# Side-chain preferences of a nanobody against glutathione S-transferase kappa

The target is a kappa-class glutathione S-transferase from Sordariomycetes fungi, or possibly one domain of it. Its site is a largely helical surface bordered by loops and strands.

Target sequence: MPPPKINLFFDIVSPFAYEAFHIIKHNVTFEGVELTLTPMFLGGLLKACGNSPPVFIKNKAKWITVERLRWARLFDIPMHDELVANFPPNTMHTMRALALIPQQDQEQLSRVVERLFHEFFVNRKAIETQEVFGPILREVLAGETAESVIQQADTEGKTALKINTDKAFETGAFGTPWFVCTTSDGKTDSFWGVDHLGQVADFLSLERVVPSRAWRAIM

Starting nanobody: QVQLVESGGGLVQPGGSLRLSCAASGFPVSKAFLIWVRQAPGKGPEWIADIYNKGTIDRDDSTKGRFTISRDNAKNTLYLQMTSLKPEDTALYYCTALLLDPRTDVPVAKYRGPGTQVTVSS

No binding measurements enter this account: structures and outcomes alike are computed. Residues are numbered sequentially along each chain, not by an antibody scheme. Each candidate is made from, and compared with, the best binder so far, called the parent.

## 1. Thr96→Tyr

Thr96, in the binder's CDR3, rests against target Glu156. Modelled with the target, the Thr96→Tyr candidate appears a much weaker binder. No reliable pose emerges, perhaps because an aromatic ring cannot fit where threonine sits.

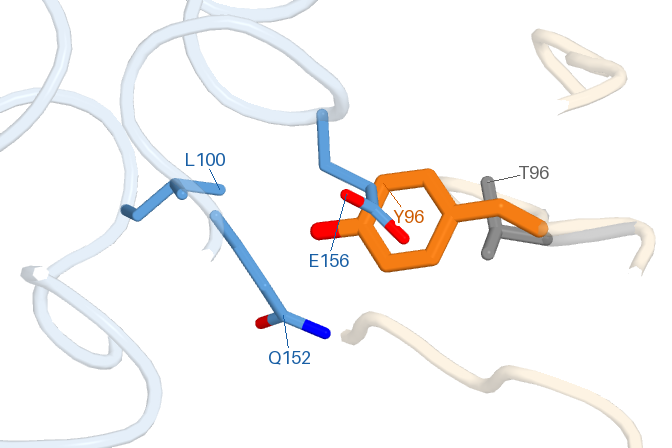
Thr96→Tyr laid onto the parent's pose, with the old side chain gray, the new one orange, and target Leu100, Gln152 and Glu156 blue. The close-ups each come from a single predicted structure, whose polar contacts are dashed; only those that persist from model to model count as bonds in the text.

## 2. Val108→Leu

Val108 of CDR3 only grazes target Gln103 and Gln104. If the binder acquires Val108→Leu, the complex is expected to be far less stable. Its geometry becomes uncertain, which such faint original contacts do not explain.

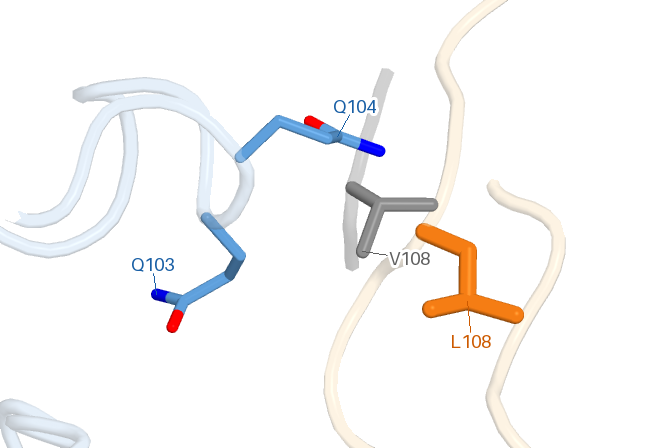
Val108→Leu beside target Gln103 and Gln104.

## 3. Leu98→Phe and Lys110→Val

In CDR3, Leu98 lies against target Thr159 and Ala160, while Lys110 touches target Leu100 and hydrogen-bonds to Ser148 and Gln152. According to the prediction, the doubly edited candidate binds far worse than the parent. It cannot be placed confidently. Phenylalanine may crowd the helix and valine cannot supply lysine's hydrogen bonds, but neither effect is isolated.

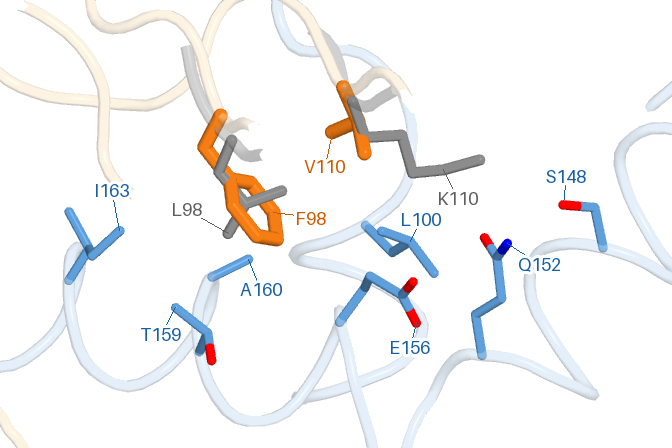
Leu98→Phe and Lys110→Val with target Leu100, Ser148, Gln152, Thr159 and Ala160.

## 4. Val106→Gln

Val106 of CDR3 brushes target Thr38, Asn164 and Lys167. In the modelled complex, the Val106→Gln candidate seems to bind about as well as the parent, which is retained. Glutamine hydrogen-bonds to target Thr38 and Gln103, and the backbone of binder Val108 bonds to target Gln104. These gains may merely repay the cost of removing water from polar groups.

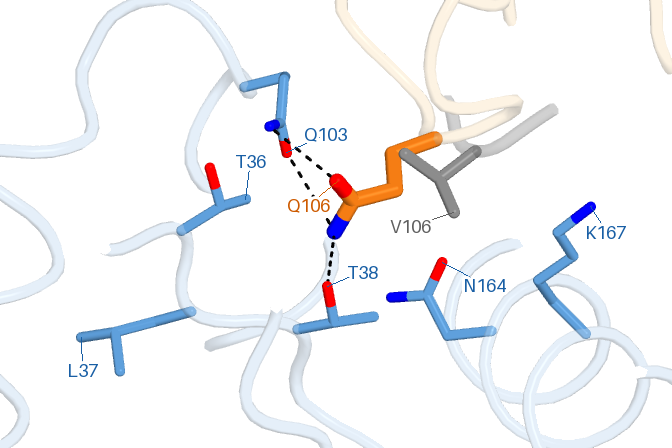
Val106→Gln among target Thr38, Gln103, Asn164 and Lys167.

## 5. Ile35→Thr

Ile35, in CDR1, sits against target Glu156 and Thr159. With Ile35→Thr, the complex is predicted to be much less stable. No dependable pose results; the smaller, more polar threonine probably leaves this space poorly filled.

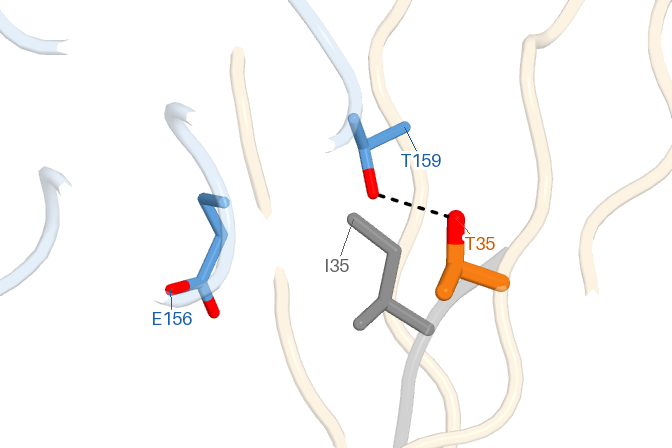
Ile35→Thr next to target Glu156 and Thr159.

## 6. Tyr52→Asp and Thr96→Gln

Tyr52 of CDR2 leans on and hydrogen-bonds to target Lys162, while binder Thr96 meets target Glu156. The prediction has this candidate binding far worse than the parent, with no trustworthy pose. This agrees with limited room at position 96, although either edit could be responsible.

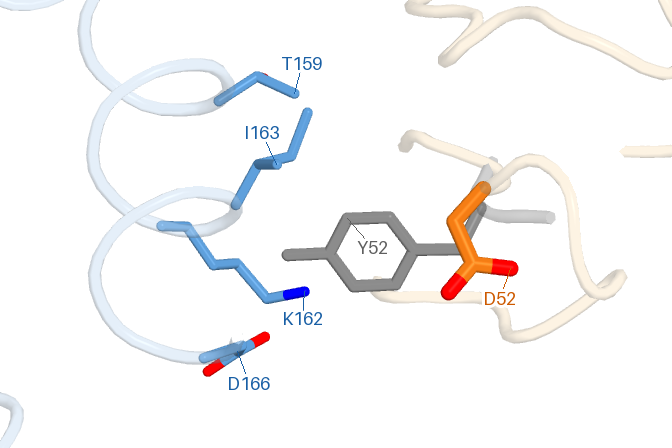
Tyr52→Asp with target Thr159, Lys162, Ile163 and Asp166.

## 7. Thr104→Gln

Thr104 of CDR3 makes only marginal contact with target Lys167. Modelled in complex, the Thr104→Gln candidate seems little different as a binder, and the parent stays. The glutamine merely skims target Gln103 and Lys167, suggesting a peripheral position with room for a neutral side chain.

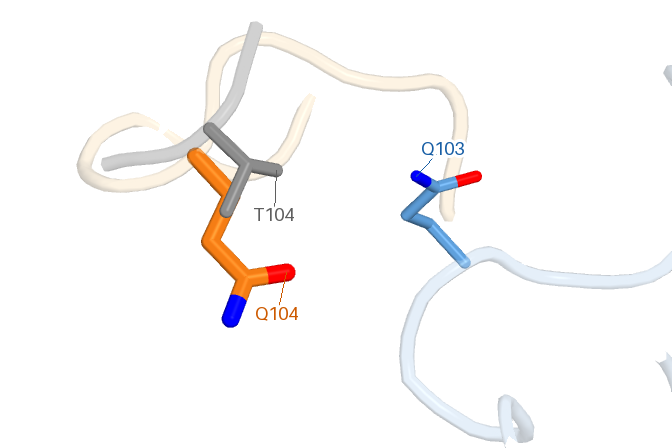
Thr104→Gln near target Gln103, with the parent laid onto the candidate's pose.

## 8. Asp105→Glu

Asp105 of CDR3 lies against target Lys167 and forms a salt bridge with it. Given Asp105→Glu, the complex is expected to be more stable, and this candidate becomes the parent. Glutamate keeps both interactions, though it approaches the like charge of target Glu170. Its extra methylene may let the bridge form with less strain.

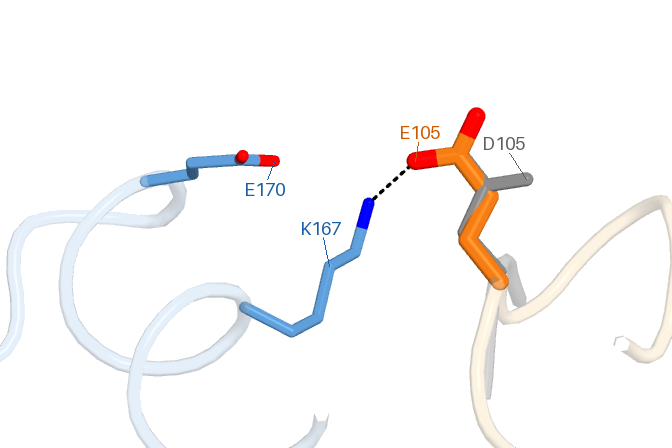
Asp105→Glu with target Lys167 and Glu170.

## 9. Tyr52→Val and Leu98→Ser

In the new parent, Tyr52 has no persistent target contact, whereas Leu98 still covers target Thr159 and Ala160. The candidate carrying both edits is predicted to bind far worse than the parent. Its placement is unresolved. Losing leucine's nonpolar packing seems the likelier cause, though the paired edits cannot establish it.

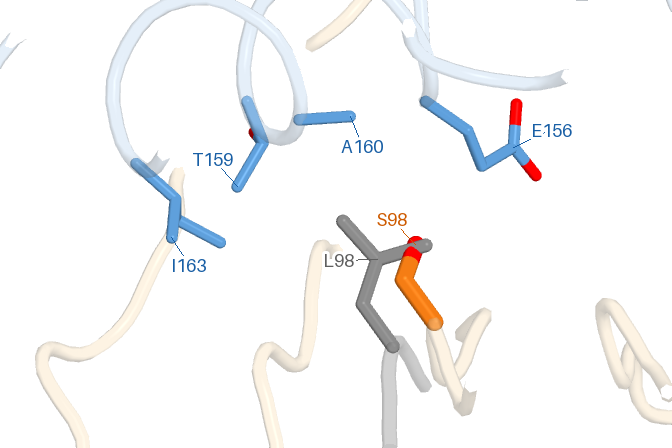
Leu98→Ser laid onto the parent's pose, near target Thr159, Ala160 and Ile163.

## 10. Ile35→Thr

With Glu105 in the binder, Ile35 still contacts target Glu156 and Thr159. Modelled on this background, the Ile35→Thr candidate appears a much weaker binder. It again lacks a credible pose, reinforcing the inference that this position needs hydrophobic bulk.

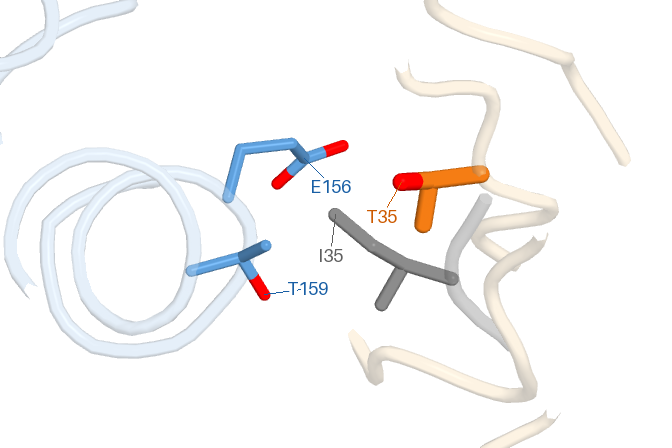
Ile35→Thr alongside target Glu156 and Thr159.

## 11. Val106→Leu

The parent's Val106 now rests on target Asn164 and Lys167. Once the binder acquires Val106→Leu, the computed complex is more stable, so the edit joins Glu105 in the parent. Leucine keeps those contacts and also presses against target Thr38. It probably gains reach without the cost of burying a polar group such as glutamine's amide.

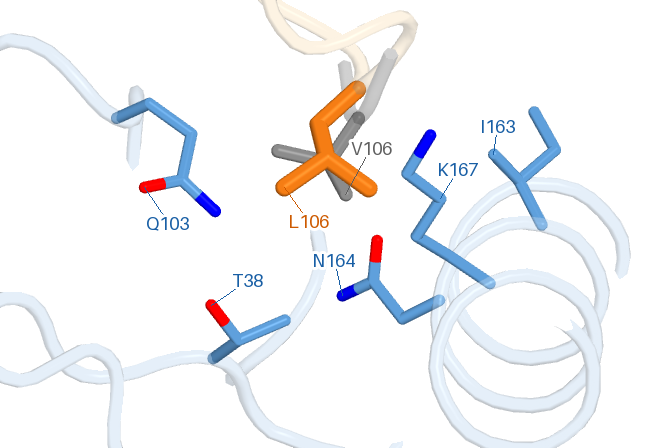
Val106→Leu among target Thr38, Asn164 and Lys167.

## 12. Phe33→Arg and Glu105→Gln

Phe33 of CDR1 covers target Thr159 and Ile163, and binder Glu105 pairs with target Lys167 near Glu170. By the prediction, this candidate binds far worse than the parent. No convincing arrangement is found. Arginine brings charge to a largely nonpolar contact and glutamine cannot form a salt bridge; either change might account for the loss.

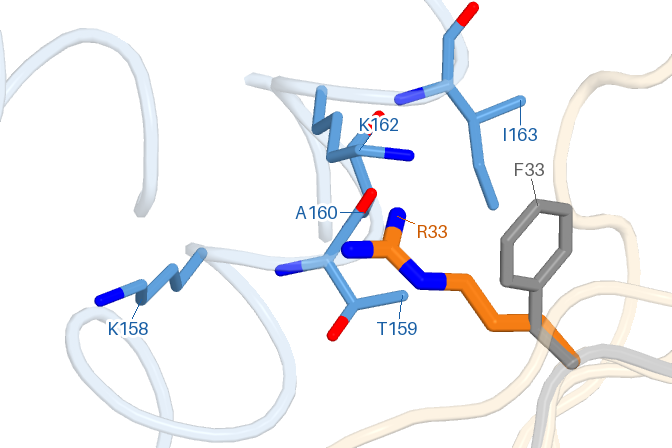
Phe33→Arg laid onto the parent's pose, near target Thr159, Lys162 and Ile163.

## 13. Thr104→Asp

Binder Thr104 still scarcely reaches target Lys167. In the modelled complex, the Thr104→Asp candidate seems a much weaker binder. The pose shifts, and although the new residue makes a backbone hydrogen bond to target Lys167, binder Glu105 loses its salt bridge to that lysine and binder Asp58 its contact with target Lys162. Since neutral glutamine is tolerated here, an extra negative charge beside Glu105 may be what disturbs the loop.

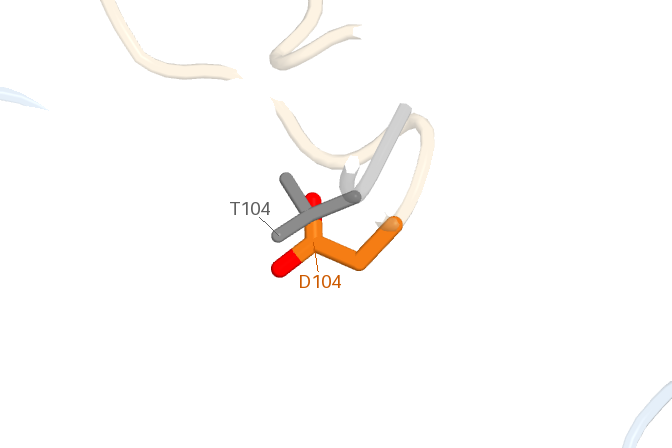
Thr104→Asp, with no target residue near enough to be drawn.

## 14. Ile35→Lys and Arg103→His

Binder Ile35 abuts target Glu156 and Thr159, while Arg103 of CDR3 lies near the like charge of target Lys5. With both edits, the complex is expected to be far less stable. The pose is undetermined. Burying lysine at position 35 plausibly outweighs any relief of repulsion, although histidine is not examined alone.

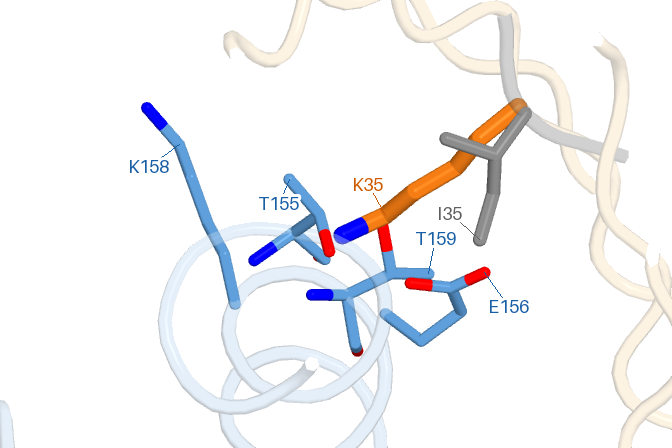
Ile35→Lys laid onto the parent's pose, near target Thr155, Glu156, Lys158 and Thr159.

## 15. Glu105→Tyr

Binder Glu105 forms a salt bridge with target Lys167, close to Glu170. According to the prediction, the Glu105→Tyr candidate binds far worse than the parent. It has no well-defined pose, which could reflect the lost charge, the bulky ring or both.

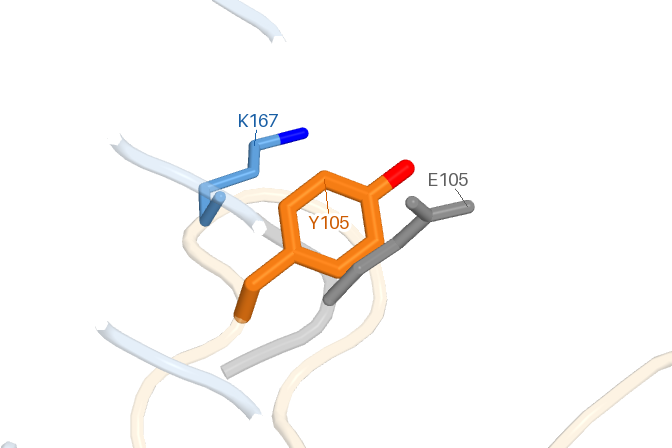
Glu105→Tyr laid onto the parent's pose, beside target Lys167.

## 16. Phe33→Val and Thr56→Lys

Binder Phe33 lies over target Thr159 and Ile163, and Thr56 of CDR2 lightly touches target Lys162. Modelled with the target, this candidate appears a stronger binder, and both edits pass into the parent. Val33 retains contact with target Ile163, which binder Tyr52 now also meets. Lys56 forms a salt bridge with target Asp166, despite the nearby positive charge of target Lys162, while binder Glu105 loses its bridge to target Lys167. The new charge pair, the repacking or both may explain the gain.

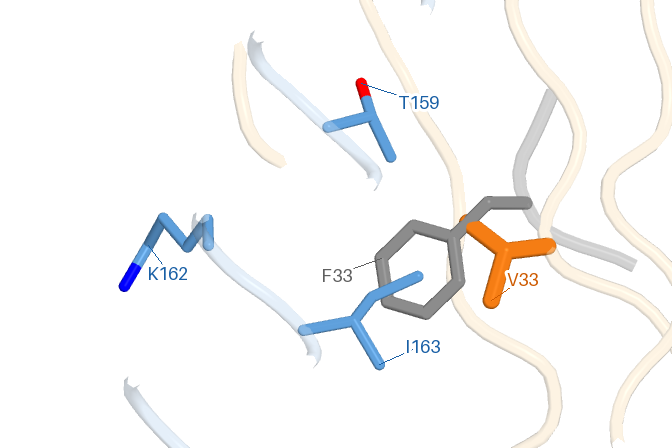
Phe33→Val with target Thr159, Lys162 and Ile163.

## 17. Tyr52→Ala and Leu106→Tyr

Binder Tyr52 touches target Ile163, and binder Leu106 spans target Thr38, Asn164 and Lys167. With both edits, the complex is predicted to be about as stable as before, so the parent stands. Ala52 makes no lasting contact, while Tyr106 hydrogen-bonds to target Asn7 and lies against Thr38, Gln103 and Lys167. Binder Val33 and Val108 gain packing against target Thr159 and Gln104, respectively, and a hydrogen bond joins the backbones of binder Pro107 and target Gln103. The edits may each be neutral or may offset one another.

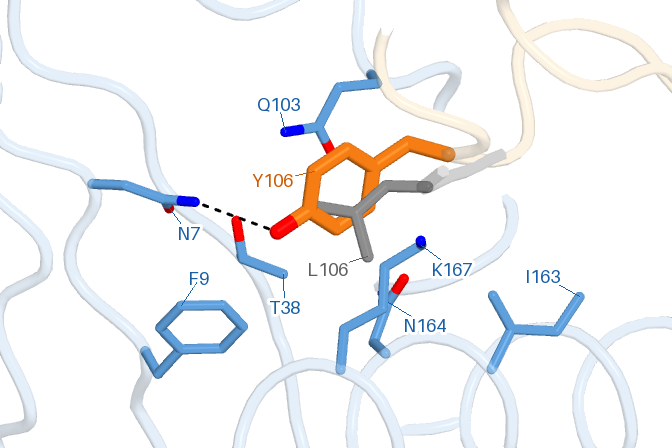
Leu106→Tyr among target Asn7, Thr38, Gln103 and Lys167.

## The preferred design and its interface

Candidate 16 ranks highest and is predicted to bind far better than the starting nanobody. It carries Phe33→Val, Thr56→Lys, Asp105→Glu and Val106→Leu.

Final sequence: QVQLVESGGGLVQPGGSLRLSCAASGFPVSKAVLIWVRQAPGKGPEWIADIYNKGKIDRDDSTKGRFTISRDNAKNTLYLQMTSLKPEDTALYYCTALLLDPRTELPVAKYRGPGTQVTVSS

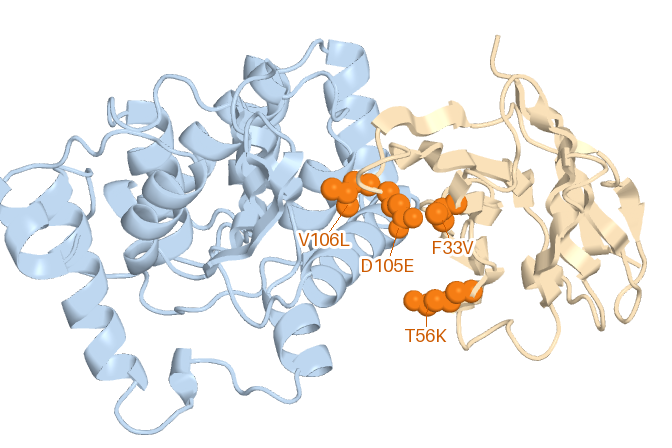
The whole final complex, with the target pale blue, the binder pale orange and side chains that differ from the start as orange spheres.

The predictions favor closely fitted, mostly nonpolar side chains along the target surface from Thr155 to Ile163: binder Ile35, Leu98 and a compact Thr96. Binder Val37, Pro45, Trp47 and Pro107 extend this packing. Trp47 and Asp50 hydrogen-bond to target Thr159, and binder Arg112 pairs with target Glu156, but none of these supporting residues is varied. Binder Lys110 adds hydrogen bonds to target Ser148 and Gln152.

Around this core, the predictions prefer leucine to valine at binder position 106, and glutamate at 105, even though its salt bridge does not persist. They also favor Val33 together with a Lys56 that reaches target Asp166. Binder Tyr52 appears replaceable, at least alongside Tyr106. On the evidence of single edits, they favor avoiding a small polar residue at 35, tyrosine at 96 or 105, aspartate at 104 and leucine at 108.